Designing an antibody Fv against acyl carrier protein

The target is a bacterial acyl carrier protein, one of a family of small proteins that ferry growing acyl chains between enzymes. The site considered here spans helices and neighboring loops, and it mixes aliphatic, aromatic, polar and acidic side chains.

Target sequence: MKDIIKQTYMEVLEQTGAELLVPDLENDVILLESGLDSLGFAILVATLDEKLGFDPFTMMDRPFYPSTFGEFVDIYEKMNPNK

Starting Fv: VH: EVQLVESGGGLVQPGGSLRLSCAASGFNLWFRIMNWVRQAPGKGLEWVGEITSVLGLETTHYAESVKGRFTISRDDSKNSLYLQMNSLKTEDTAVYYCARLLLRIRGGTIYFAGFDPWGQGTTVTVSS VL: DIVMTQTPLSLSVTPGQPASISCKSSQSFRNSRVSNYANWVLQKPGQSPQRLIYEDSNRDSGVPDRFSGSGSGTDFTLKISRVEAEDVGVYYCMQRSEVSTFGQGTKLEIK

The predicted pose of the binder on its target:
Amino acid sequence: MKDIIKQTYMEVLEQTGAELLVPDLENDVILLESGLDSLGFAILVATLDEKLGFDPFTMMDRPFYPSTFGEFVDIYEKMNPNK
Amino acid sequence: EVQLVESGGGLVQPGGSLRLSCAASGFNLWFRIMNWVRQAPGKGLEWVGEITSVLGLETTHYAESVKGRFTISRDDSKNSLYLQMNSLKTEDTAVYYCARLLLRIRGGTIYFAGFDPWGQGTTVTVSS
Amino acid sequence: DIVMTQTPLSLSVTPGQPASISCKSSQSFRNSRVSNYANWVLQKPGQSPQRLIYEDSNRDSGVPDRFSGSGSGTDFTLKISRVEAEDVGVYYCMQRSEVSTFGQGTKLEIK
Repeated sequence: MKDIIKQTYMEVLEQTGAELLVPDLENDVILLESGLDSLGFAILVATLDEKLGFDPFTMMDRPFYPSTFGEFVDIYEKMNPNK
Repeated sequence: EVQLVESGGGLVQPGGSLRLSCAASGFNLWFRIMNWVRQAPGKGLEWVGEITSVLGLETTHYAESVKGRFTISRDDSKNSLYLQMNSLKTEDTAVYYCARLLLRIRGGTIYFAGFDPWGQGTTVTVSS
Repeated sequence: DIVMTQTPLSLSVTPGQPASISCKSSQSFRNSRVSNYANWVLQKPGQSPQRLIYEDSNRDSGVPDRFSGSGSGTDFTLKISRVEAEDVGVYYCMQRSEVSTFGQGTKLEIK
């Protein structure tokens, strides 16, 4: 899970002309300081939906805002219907 | 089912202010590109602006006709979109719709796939 | 800003006859990383707009196969192979590259 999310993150950076602002996407990395802007994250979630076959943010009953890359990955792992 | 419901329209004098609301159901506004579109009486559709929001970081774009006067915002905890309209002109008289801009990915290419859903609209009349 | 120009602006069609609506963009907006296509919107009398065709040629759910779309370069076309009474309304083309813009609309009426 984490590896495909990292790979997809890097693809979206390239597609949007953004740069990674941290050395590597470690679990403690702050998402909003890592390189993607709001549109970039919308593209990331849409790309992961295509690749993984689900979008966890449409499956959640209440808002949960991941602050870190680790929290973002964790949402995908917990909400994965296909384990 | 996916729905958008606008509210807050009404009659207002030139130079006045009005705040429109759009409540979303059947989907969350998180990581979505949300839009306002208006239609003056007997006229075509005119894009007003868009907002994309992630964890309180907002990216907005506005039509030149409303830039500096209108502000789009959202409250993700209420799953709601807002349009704050200031310094209203008679030319702002219209039905105002909210709409979701769809995003598709195919073969690593990004596609913007139009607006779906649209709300039912709310009417703003700017008149002396 | 990209201007979307529709022709004709009004169209009166006998039921069962074909209709064609042209949309032209003022410049190309396709590139190697982001692809922008024309989308088509229908507003039936007294109703909210609804998506009809997206990404030039894909019909939205529930849209009959008598509707077809195509595009090349700056030229986009919506065709109805056999117009029916339920097809009356205003048809808009639109695009989103950096901002969204709509064509002027084409009003379709039954003769």

The structures and binding effects described here may be plausible, but all are computed and none is measured. Numbering runs sequentially along each chain and follows no antibody scheme. Binder residues are always marked heavy or light, and unmarked residues belong to the target. Each mutant is made from the best design so far, called the incumbent, and compared with it.

1. Is the heavy T59H mutant predicted to bind more tightly or more loosely than the starting design? Neither; it is predicted to bind about as well. The position lies in CDR-H2, and the Fv cannot be placed reliably on the target with either the small threonine or the larger histidine there. That leaves no contacts to interpret, and the starting design remains the incumbent.

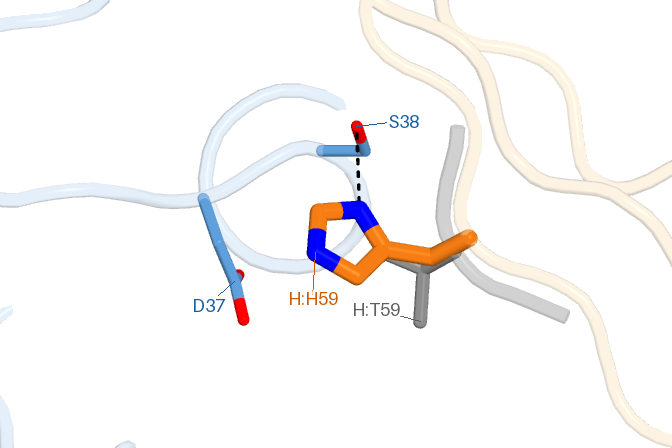
Heavy T59H is shown with target Asp37 and Ser38, with the old side chain in gray, the new one in orange and target residues in blue. In every panel, a dashed line is a polar contact in that particular model; the discussion ignores those that don't recur across predictions.

2. What is the expected outcome of heavy R106K? Binding is likely comparable to the incumbent's. This CDR-H3 swap preserves the positive charge, which may be why it matters little. Heavy Lys106 only grazes Glu50, and the arginine version has no dependable pose for comparison. Heavy Arg106 stays.

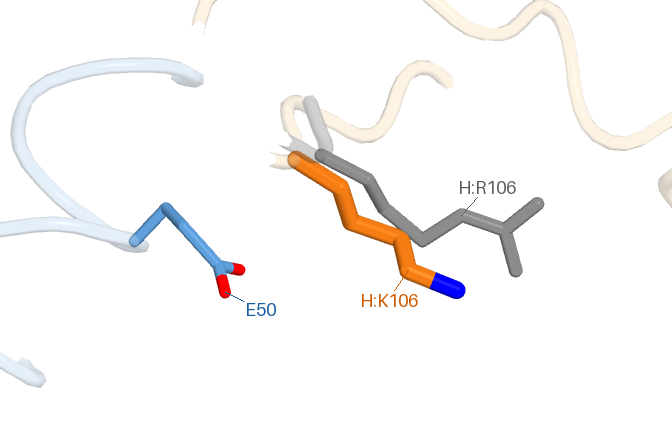
Heavy R106K is shown with target Glu50.

3. What does heavy R104L do to predicted affinity? It raises it. The incumbent has no settled pose, and in the mutant heavy Leu104 makes no lasting contact with the target, so contacts do not explain the gain. Trading a long, charged side chain for a compact hydrophobic one may change how CDR-H3 arranges itself. The swap is carried forward.

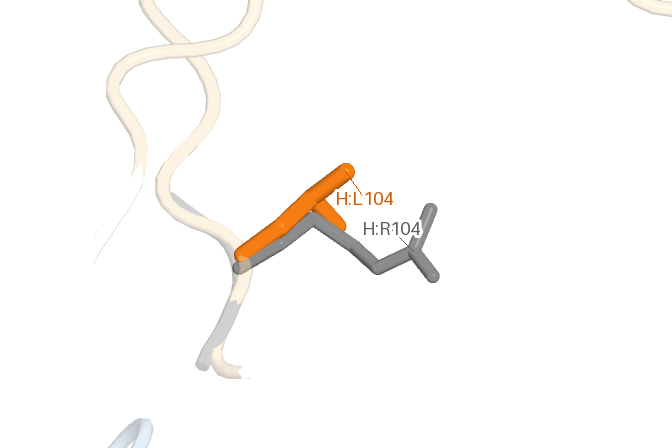
Heavy R104L is shown with no target residue near enough to draw.

4. What does heavy F112M do to modelled binding? It strengthens it. Heavy Phe112 in CDR-H3 rests against Leu39, whereas the methionine finds no regular partner. Elsewhere, heavy Trp30 gains packing with Tyr65, heavy Phe31 with Phe72 and heavy Ile33 with Ala42, while heavy Asp76 leaves Pro63 and heavy Leu103 leaves Ala42 and Ile43. Removing the rigid ring may let CDR-H1 settle closer to the target's aromatic residues. This mutant becomes the incumbent.

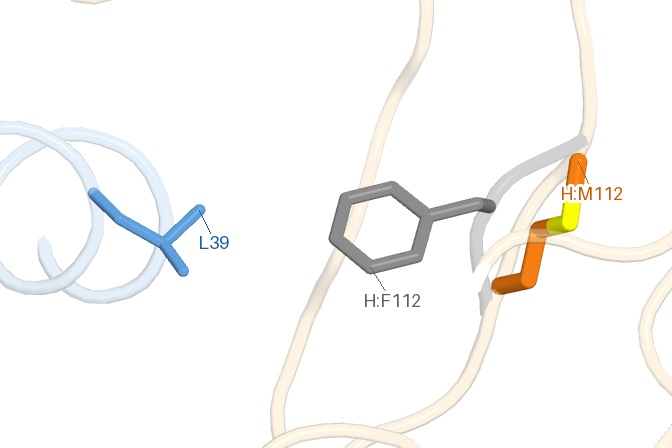
Heavy F112M is shown with target Leu39.

5. Should the heavy N28T mutant be expected to bind worse than the incumbent? Yes, it is predicted to bind far worse. Heavy Asn28 in CDR-H1 hydrogen-bonds to the backbone of Phe57 and Met60, while the shorter, branched threonine simply leans on Thr58. Heavy Phe31, heavy Ile33 and heavy Leu55 lose their packing with Phe72, Ala42 and Tyr65 respectively, although heavy Asp76 and heavy Leu103 recover their earlier contacts. In this version of the loop, the asparagine seems to hold its neighbors in place. The swap is dropped.

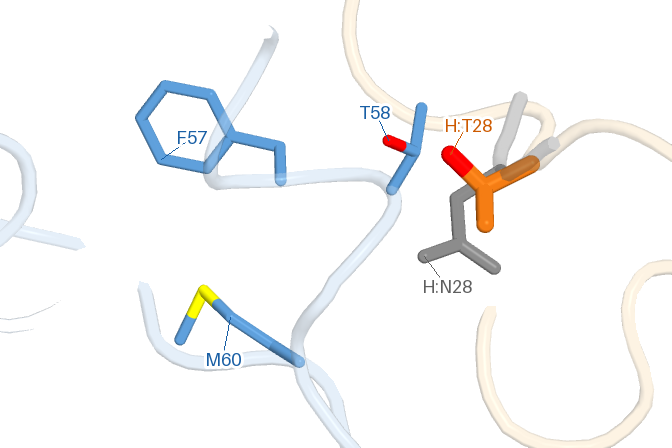
Heavy N28T is shown with target Phe57, Thr58 and Met60.

6. Does heavy N28T together with heavy W30N give tighter or looser predicted binding? Tighter than the incumbent's. Heavy Thr28 again gives up the backbone bonds for contact with Thr58. Heavy Trp30 spreads over Phe57, Arg62, Pro63 and Tyr65, and the asparagine keeps only Tyr65. Meanwhile heavy Asp76, in the framework, reaches Pro63, and heavy Leu103 reaches Ile43. This mutant differs from the previous one only by heavy W30N, so that swap accounts for the recovery when threonine is present. Perhaps the smaller side chain lets the altered loop fit. Both swaps are kept.

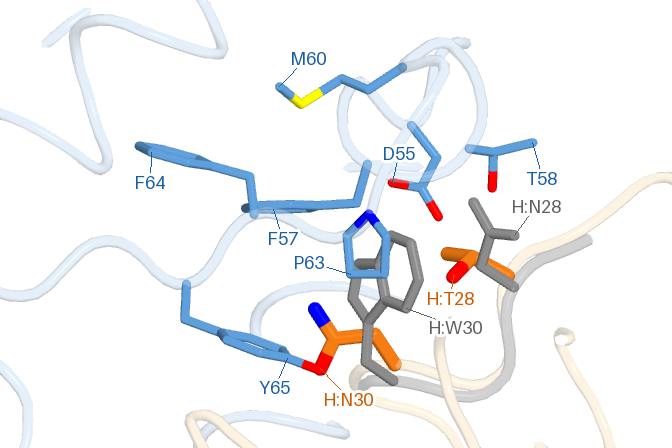
Heavy W30N and heavy N28T are shown with target residues including Phe57, Thr58, Pro63 and Tyr65.

7. What outcome is expected from heavy F31Y, heavy V54H, heavy I105Q and light R33Y together? Binding is likely to be greatly impaired, and the mutant has no reliable pose. In the incumbent, heavy Phe31 nestles among Phe41, Val45, Phe57 and Phe72, and heavy Val54 in CDR-H2 meets Ser38 and Phe41. Heavy Ile105 in CDR-H3 lies against Gln15 and Ile43, while light Arg33 in CDR-L1 just brushes Thr16 and Asp37. Adding polar groups at three hydrophobic contacts plausibly makes them costlier to bury, but no single swap can be blamed. None is kept.

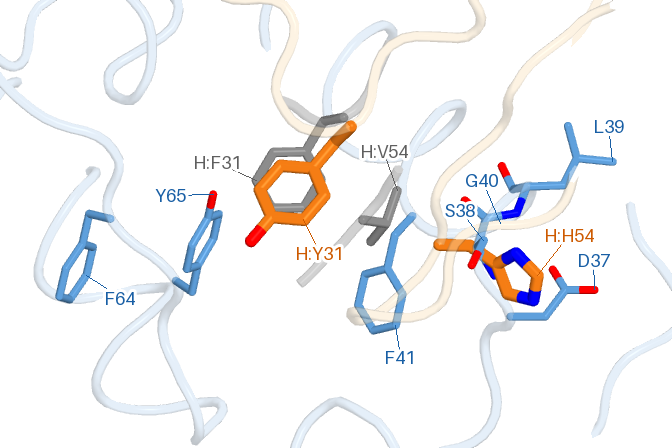
Heavy F31Y and heavy V54H, with the mutant laid onto the earlier design's pose, are shown with target residues including Ser38, Phe41 and Tyr65.

8. How does heavy G56D affect computed affinity? It reduces it sharply. Heavy Gly56 in CDR-H2 has no stable target contact, and the aspartate only skims Leu32. Heavy Arg32 loses its salt bridge to Asp49, and new packing by heavy Asp76 on Tyr65 and heavy Ile105 on Thr47 does not compensate. The loop may need glycine's backbone freedom, or a charge may sit poorly beside the target's leucine. The glycine stays.

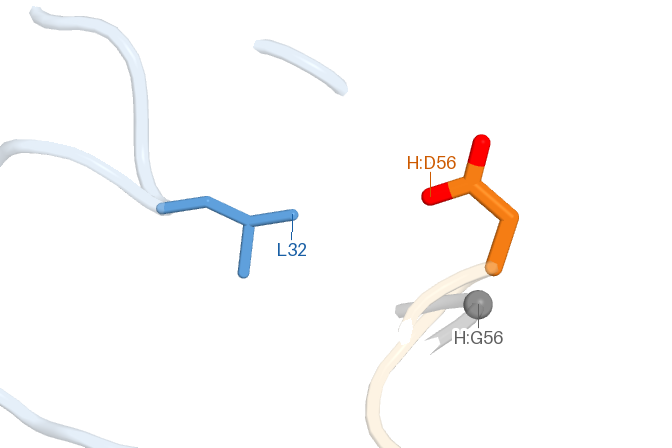
Heavy G56D is shown with target Leu32.

9. What do heavy I105L and light R30P do to predicted binding? They strengthen it. Heavy Leu105 keeps the isoleucine's contact with Gln15 and the hydrogen bond from its own backbone to Thr47, and it trades Ile43 for packing against Glu11 and Thr47. Heavy Ile110 picks up Ile43, while heavy Leu104 loses Glu50. Light position 30, in CDR-L1, has no consistent contact before or after. The leucine's shape may suit these helices better, though an indirect effect of the proline cannot be excluded. Both swaps go forward.

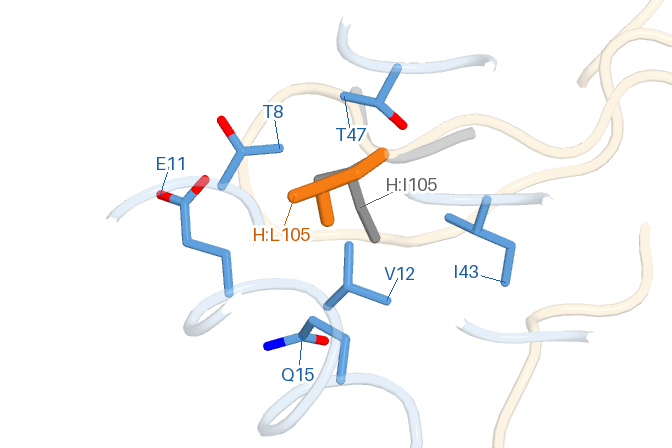
Heavy I105L is shown with target residues including Glu11, Gln15, Ile43 and Thr47.

10. Should a mutant with heavy T52I, light S32K, light R33N and light S97L be expected to bind worse than the incumbent? No, it is predicted to bind better. In CDR-H2, heavy Ile52 keeps the threonine's contact with Ser38 and adds Leu39, a natural partner for an aliphatic side chain. Light Arg33 touches Thr16 and Gly17 and bonds to the Thr16 backbone, whereas light Asn33 bonds to the Gln15 backbone. Light positions 32 and 97, the latter in CDR-L3, have no steady partner in either design. Heavy Leu104 regains Glu50, and heavy Leu105 adds Val12 and Ile43 as heavy Ile110 releases Ile43. The credit cannot be divided, and all four swaps are kept.

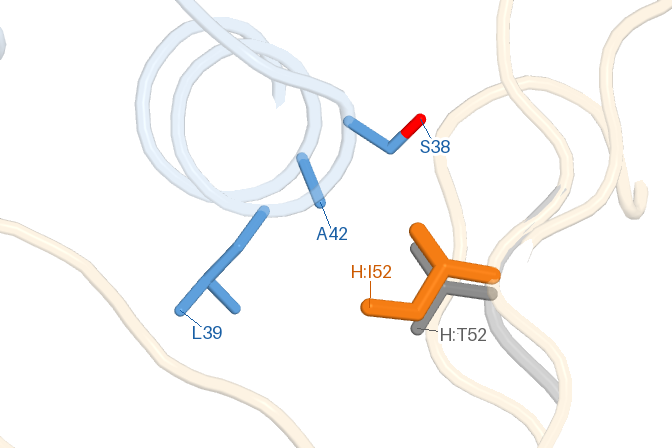
Heavy T52I is shown with target Ser38, Leu39 and Ala42.

11. With heavy T28L and heavy F31I, is modelled binding tighter or looser? Much looser. Heavy Thr28 by now touches Phe57 and Thr58 and bonds to Thr58 through its own backbone, but leucine retains only Phe57. Heavy Ile31 still meets Val45 and Phe57 but misses Phe41 and Phe72, which suggests it cannot fill the aromatic cluster as phenylalanine does. Also lost are the bond from heavy Asn30 to the Phe64 backbone and the salt bridge from heavy Arg32 to Asp49. Either swap could be responsible, and both are discarded.

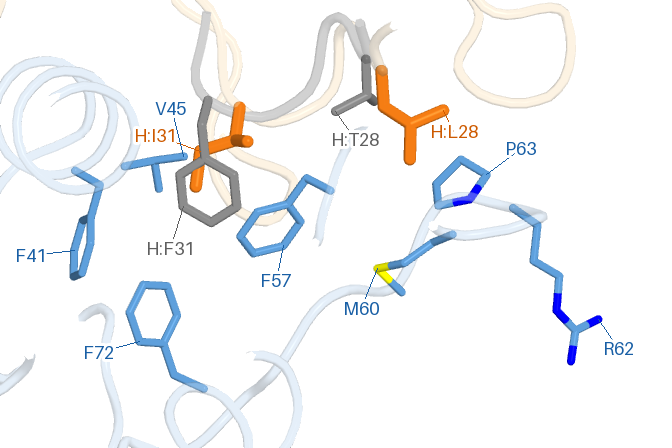
Heavy F31I and heavy T28L are shown with target residues including Phe41, Val45, Phe57 and Phe72.

12. What is the expected result of heavy L105N? Binding is likely impaired. The leucine lies across Glu11, Val12, Gln15, Ile43 and Thr47. Asparagine forms hydrogen bonds to Gln15 and Thr47 and, through its backbone, to Glu50, but it packs only against Thr47. The heavy Arg32 bridge to Asp49 also disappears. The new bonds, which must compete with water, apparently do not repay the lost hydrophobic coverage. Heavy Leu105 stays.

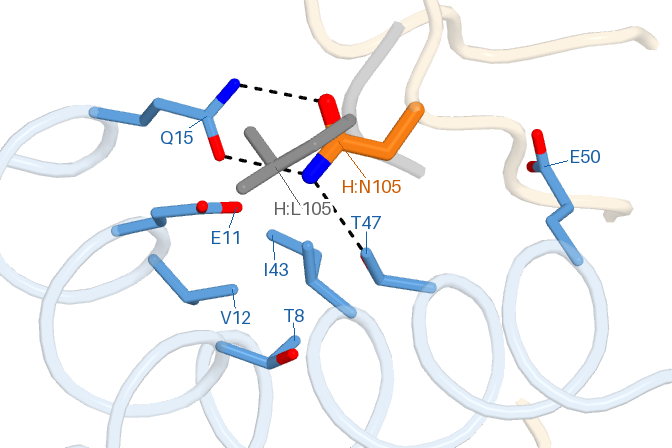
Heavy L105N is shown with target residues including Val12, Gln15, Ile43, Thr47 and Glu50.

13. What does heavy T28H do to predicted affinity? It reduces it. Histidine keeps the packing with Phe57 and Thr58, adds Arg62 and bonds to the backbone of Phe57 and Met60. However, the threonine's backbone bond to Thr58 is gone, heavy Asp76 leaves Pro63 and heavy Leu105 leaves Ile43. The larger ring may win its local contacts at the expense of the fit elsewhere. The incumbent stands.

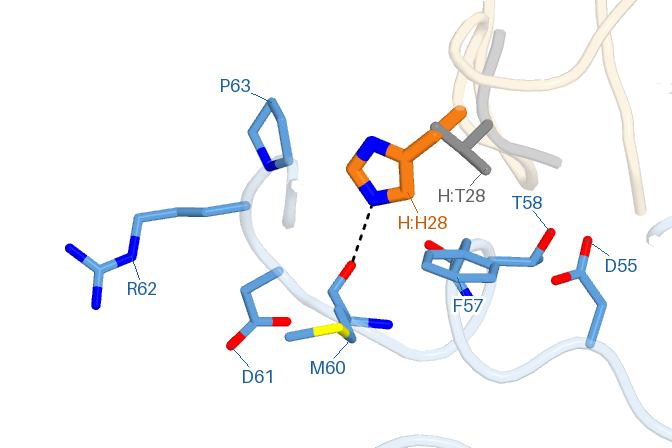
Heavy T28H is shown with target residues including Phe57, Thr58, Met60 and Arg62.

14. What do heavy T28V and heavy I52T do to computed binding? They weaken it. Valine, close to threonine in shape, preserves the contacts at heavy position 28. Heavy Thr52 keeps Ser38 but gives up Leu39, which heavy Ile33 now touches. Heavy Asn30 loses its bond to Phe64, and heavy Leu104 loses Thr47 and Glu50. Reduced packing at heavy position 52 is a plausible cause, but the valine is not tested alone and may contribute. Neither swap is kept.

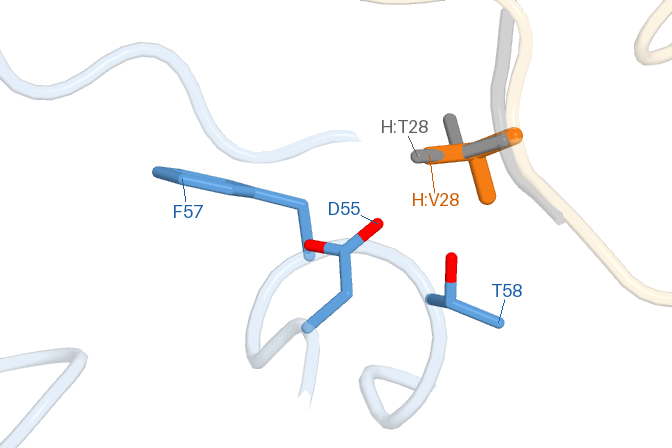
Heavy T28V is shown with target Asp55, Phe57 and Thr58.

15. Is the mutant with heavy T28I and heavy L104R expected to bind worse than the incumbent? Yes, the prediction is far worse. Heavy Ile28 touches Phe57 and bonds to it backbone to backbone, but loses Thr58. Heavy Leu104 covers Ala46, Thr47 and Glu50, whereas the arginine drops Thr47 and adds a bond to the Ala46 backbone, forming no salt bridge despite the nearby acid. Polar links from heavy Asn30 to Phe64, heavy Arg32 to Asp49 and heavy Thr59 to Ser38 all break. The result agrees with mutant 3's preference for leucine, though both swaps may share the blame. Both are dropped.

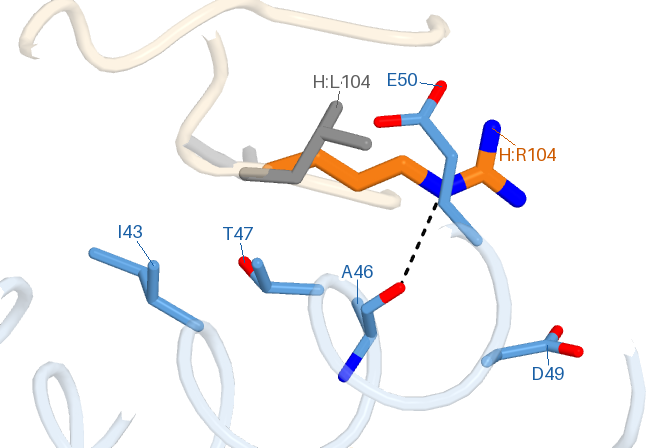
Heavy L104R is shown with target residues including Ala46, Thr47 and Glu50.

16. Do heavy I52T, heavy G56R, heavy L103V and heavy T109N make predicted binding tighter or looser? Far looser. In CDR-H2, heavy Thr52 again loses Leu39, while heavy Arg56 lies against Tyr65, which the glycine scarcely reaches. In CDR-H3, heavy Val103 keeps the leucine's contact with Ile43, and heavy Asn109 loses a faint touch on Gln15. Heavy Asn30 also lets go of Phe64, and heavy Leu105 of Ile43. The two CDR-H2 swaps echo earlier setbacks at those positions, but neither is isolated here. The incumbent is unchanged.

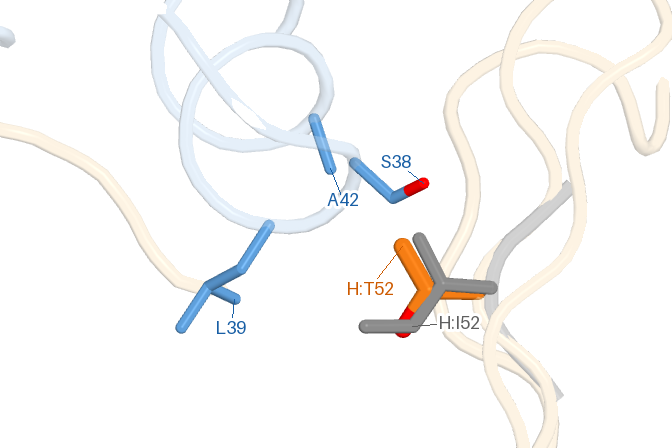
Heavy I52T is shown with target Ser38, Leu39 and Ala42.

17. What outcome is expected for heavy G26Y with heavy L104N? Binding is likely to be severely impaired. Heavy position 26 in CDR-H1 only grazes Thr58 as either residue, yet nearby heavy Thr28 loses its hold on Thr58 and heavy Asn30 its bond to Phe64. Heavy Asn104 keeps Ala46 but not the leucine's contacts with Thr47 and Glu50. The tyrosine may distort one loop while the asparagine thins the packing of the other, and the two effects cannot be separated. Neither swap is retained.

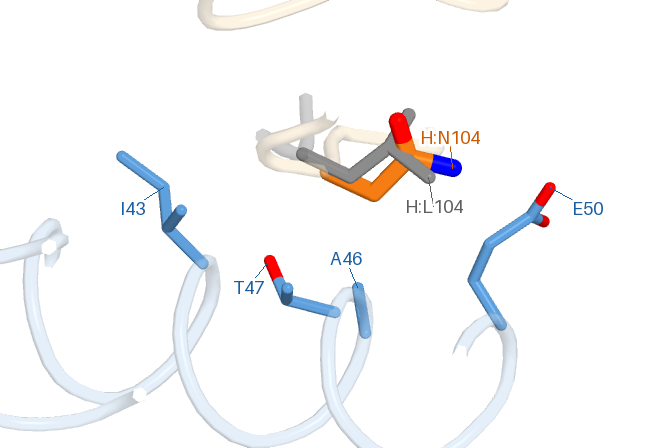
Heavy L104N is shown with target Ile43, Ala46, Thr47 and Glu50.

18. What do heavy F27Y and heavy R106V do to modelled binding? They weaken it greatly. Heavy Arg106 forms a salt bridge with Glu50 that valine cannot make, and heavy Phe27 in CDR-H1 lightly brushes Thr58. Neither replacement stays in contact with the target. The Fv changes position, pulling heavy Thr28 off Phe57 and Thr58 and bringing heavy Leu55 onto Phe41 and Phe57. Loss of the charge pair is a reasonable suspect, consistent with lysine being tolerated in mutant 2, although the tyrosine may also matter. Both swaps are rejected.

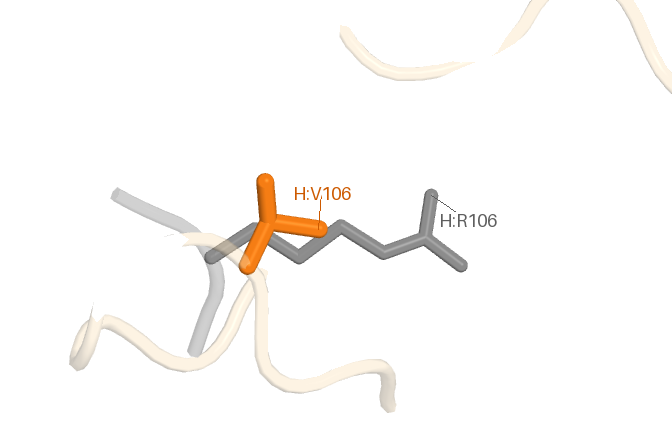
Heavy R106V is shown with the old binder laid onto the new pose and no target residue near enough to draw.

The best design overall is mutant 10, which has a confidently modelled interface and is predicted to bind far better than the start. It carries heavy N28T, W30N, T52I, R104L, I105L and F112M, along with light R30P, S32K, R33N and S97L.

Final Fv: VH: EVQLVESGGGLVQPGGSLRLSCAASGFTLNFRIMNWVRQAPGKGLEWVGEIISVLGLETTHYAESVKGRFTISRDDSKNSLYLQMNSLKTEDTAVYYCARLLLLLRGGTIYMAGFDPWGQGTTVTVSS VL: DIVMTQTPLSLSVTPGQPASISCKSSQSFPNKNVSNYANWVLQKPGQSPQRLIYEDSNRDSGVPDRFSGSGSGTDFTLKISRVEAEDVGVYYCMQRLEVSTFGQGTKLEIK

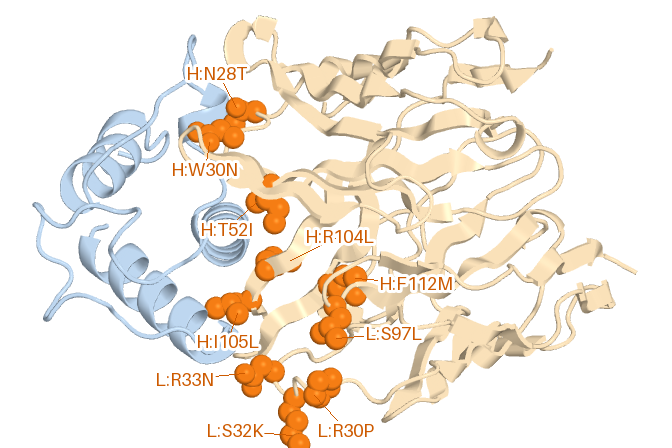
The whole final complex is shown with the target in pale blue, the binder in pale orange and the side chains that differ from the start as orange spheres.

The predictions favor a largely hydrophobic interface carried by the heavy chain. They favor phenylalanine at heavy position 31, among Phe41, Val45, Phe57 and Phe72, and leucines at heavy positions 104 and 105, against the helices bearing Thr47 and Gln15. In CDR-H2, aliphatic heavy Ile52, heavy Val54 and heavy Leu55 cover Leu39, Phe41 and the loops around Leu32 and Tyr65. Single swaps support heavy Leu104 and heavy Leu105, while the case for the others rests on contacts and combined swaps.

Around that core, the predictions favor positive side chains facing the target's acids, with heavy Arg32 at Asp49 and Asp55 and heavy Arg106 at Glu50. Compact polar residues suit the edge, where heavy Thr28 holds Thr58 and heavy Asn30 bonds to the Phe64 backbone. The light chain's direct contribution is the bond from light Asn33 to the Gln15 backbone.

The predictions disfavor polar replacements in the hydrophobic core, even ones that add hydrogen bonds, and charged residues in place of heavy Gly56. Heavy positions 28 and 30 are best chosen together: heavy Thr28 fares poorly beside bulky heavy Trp30, yet with heavy Asn30 present, every mutant that replaces that threonine is predicted to bind worse.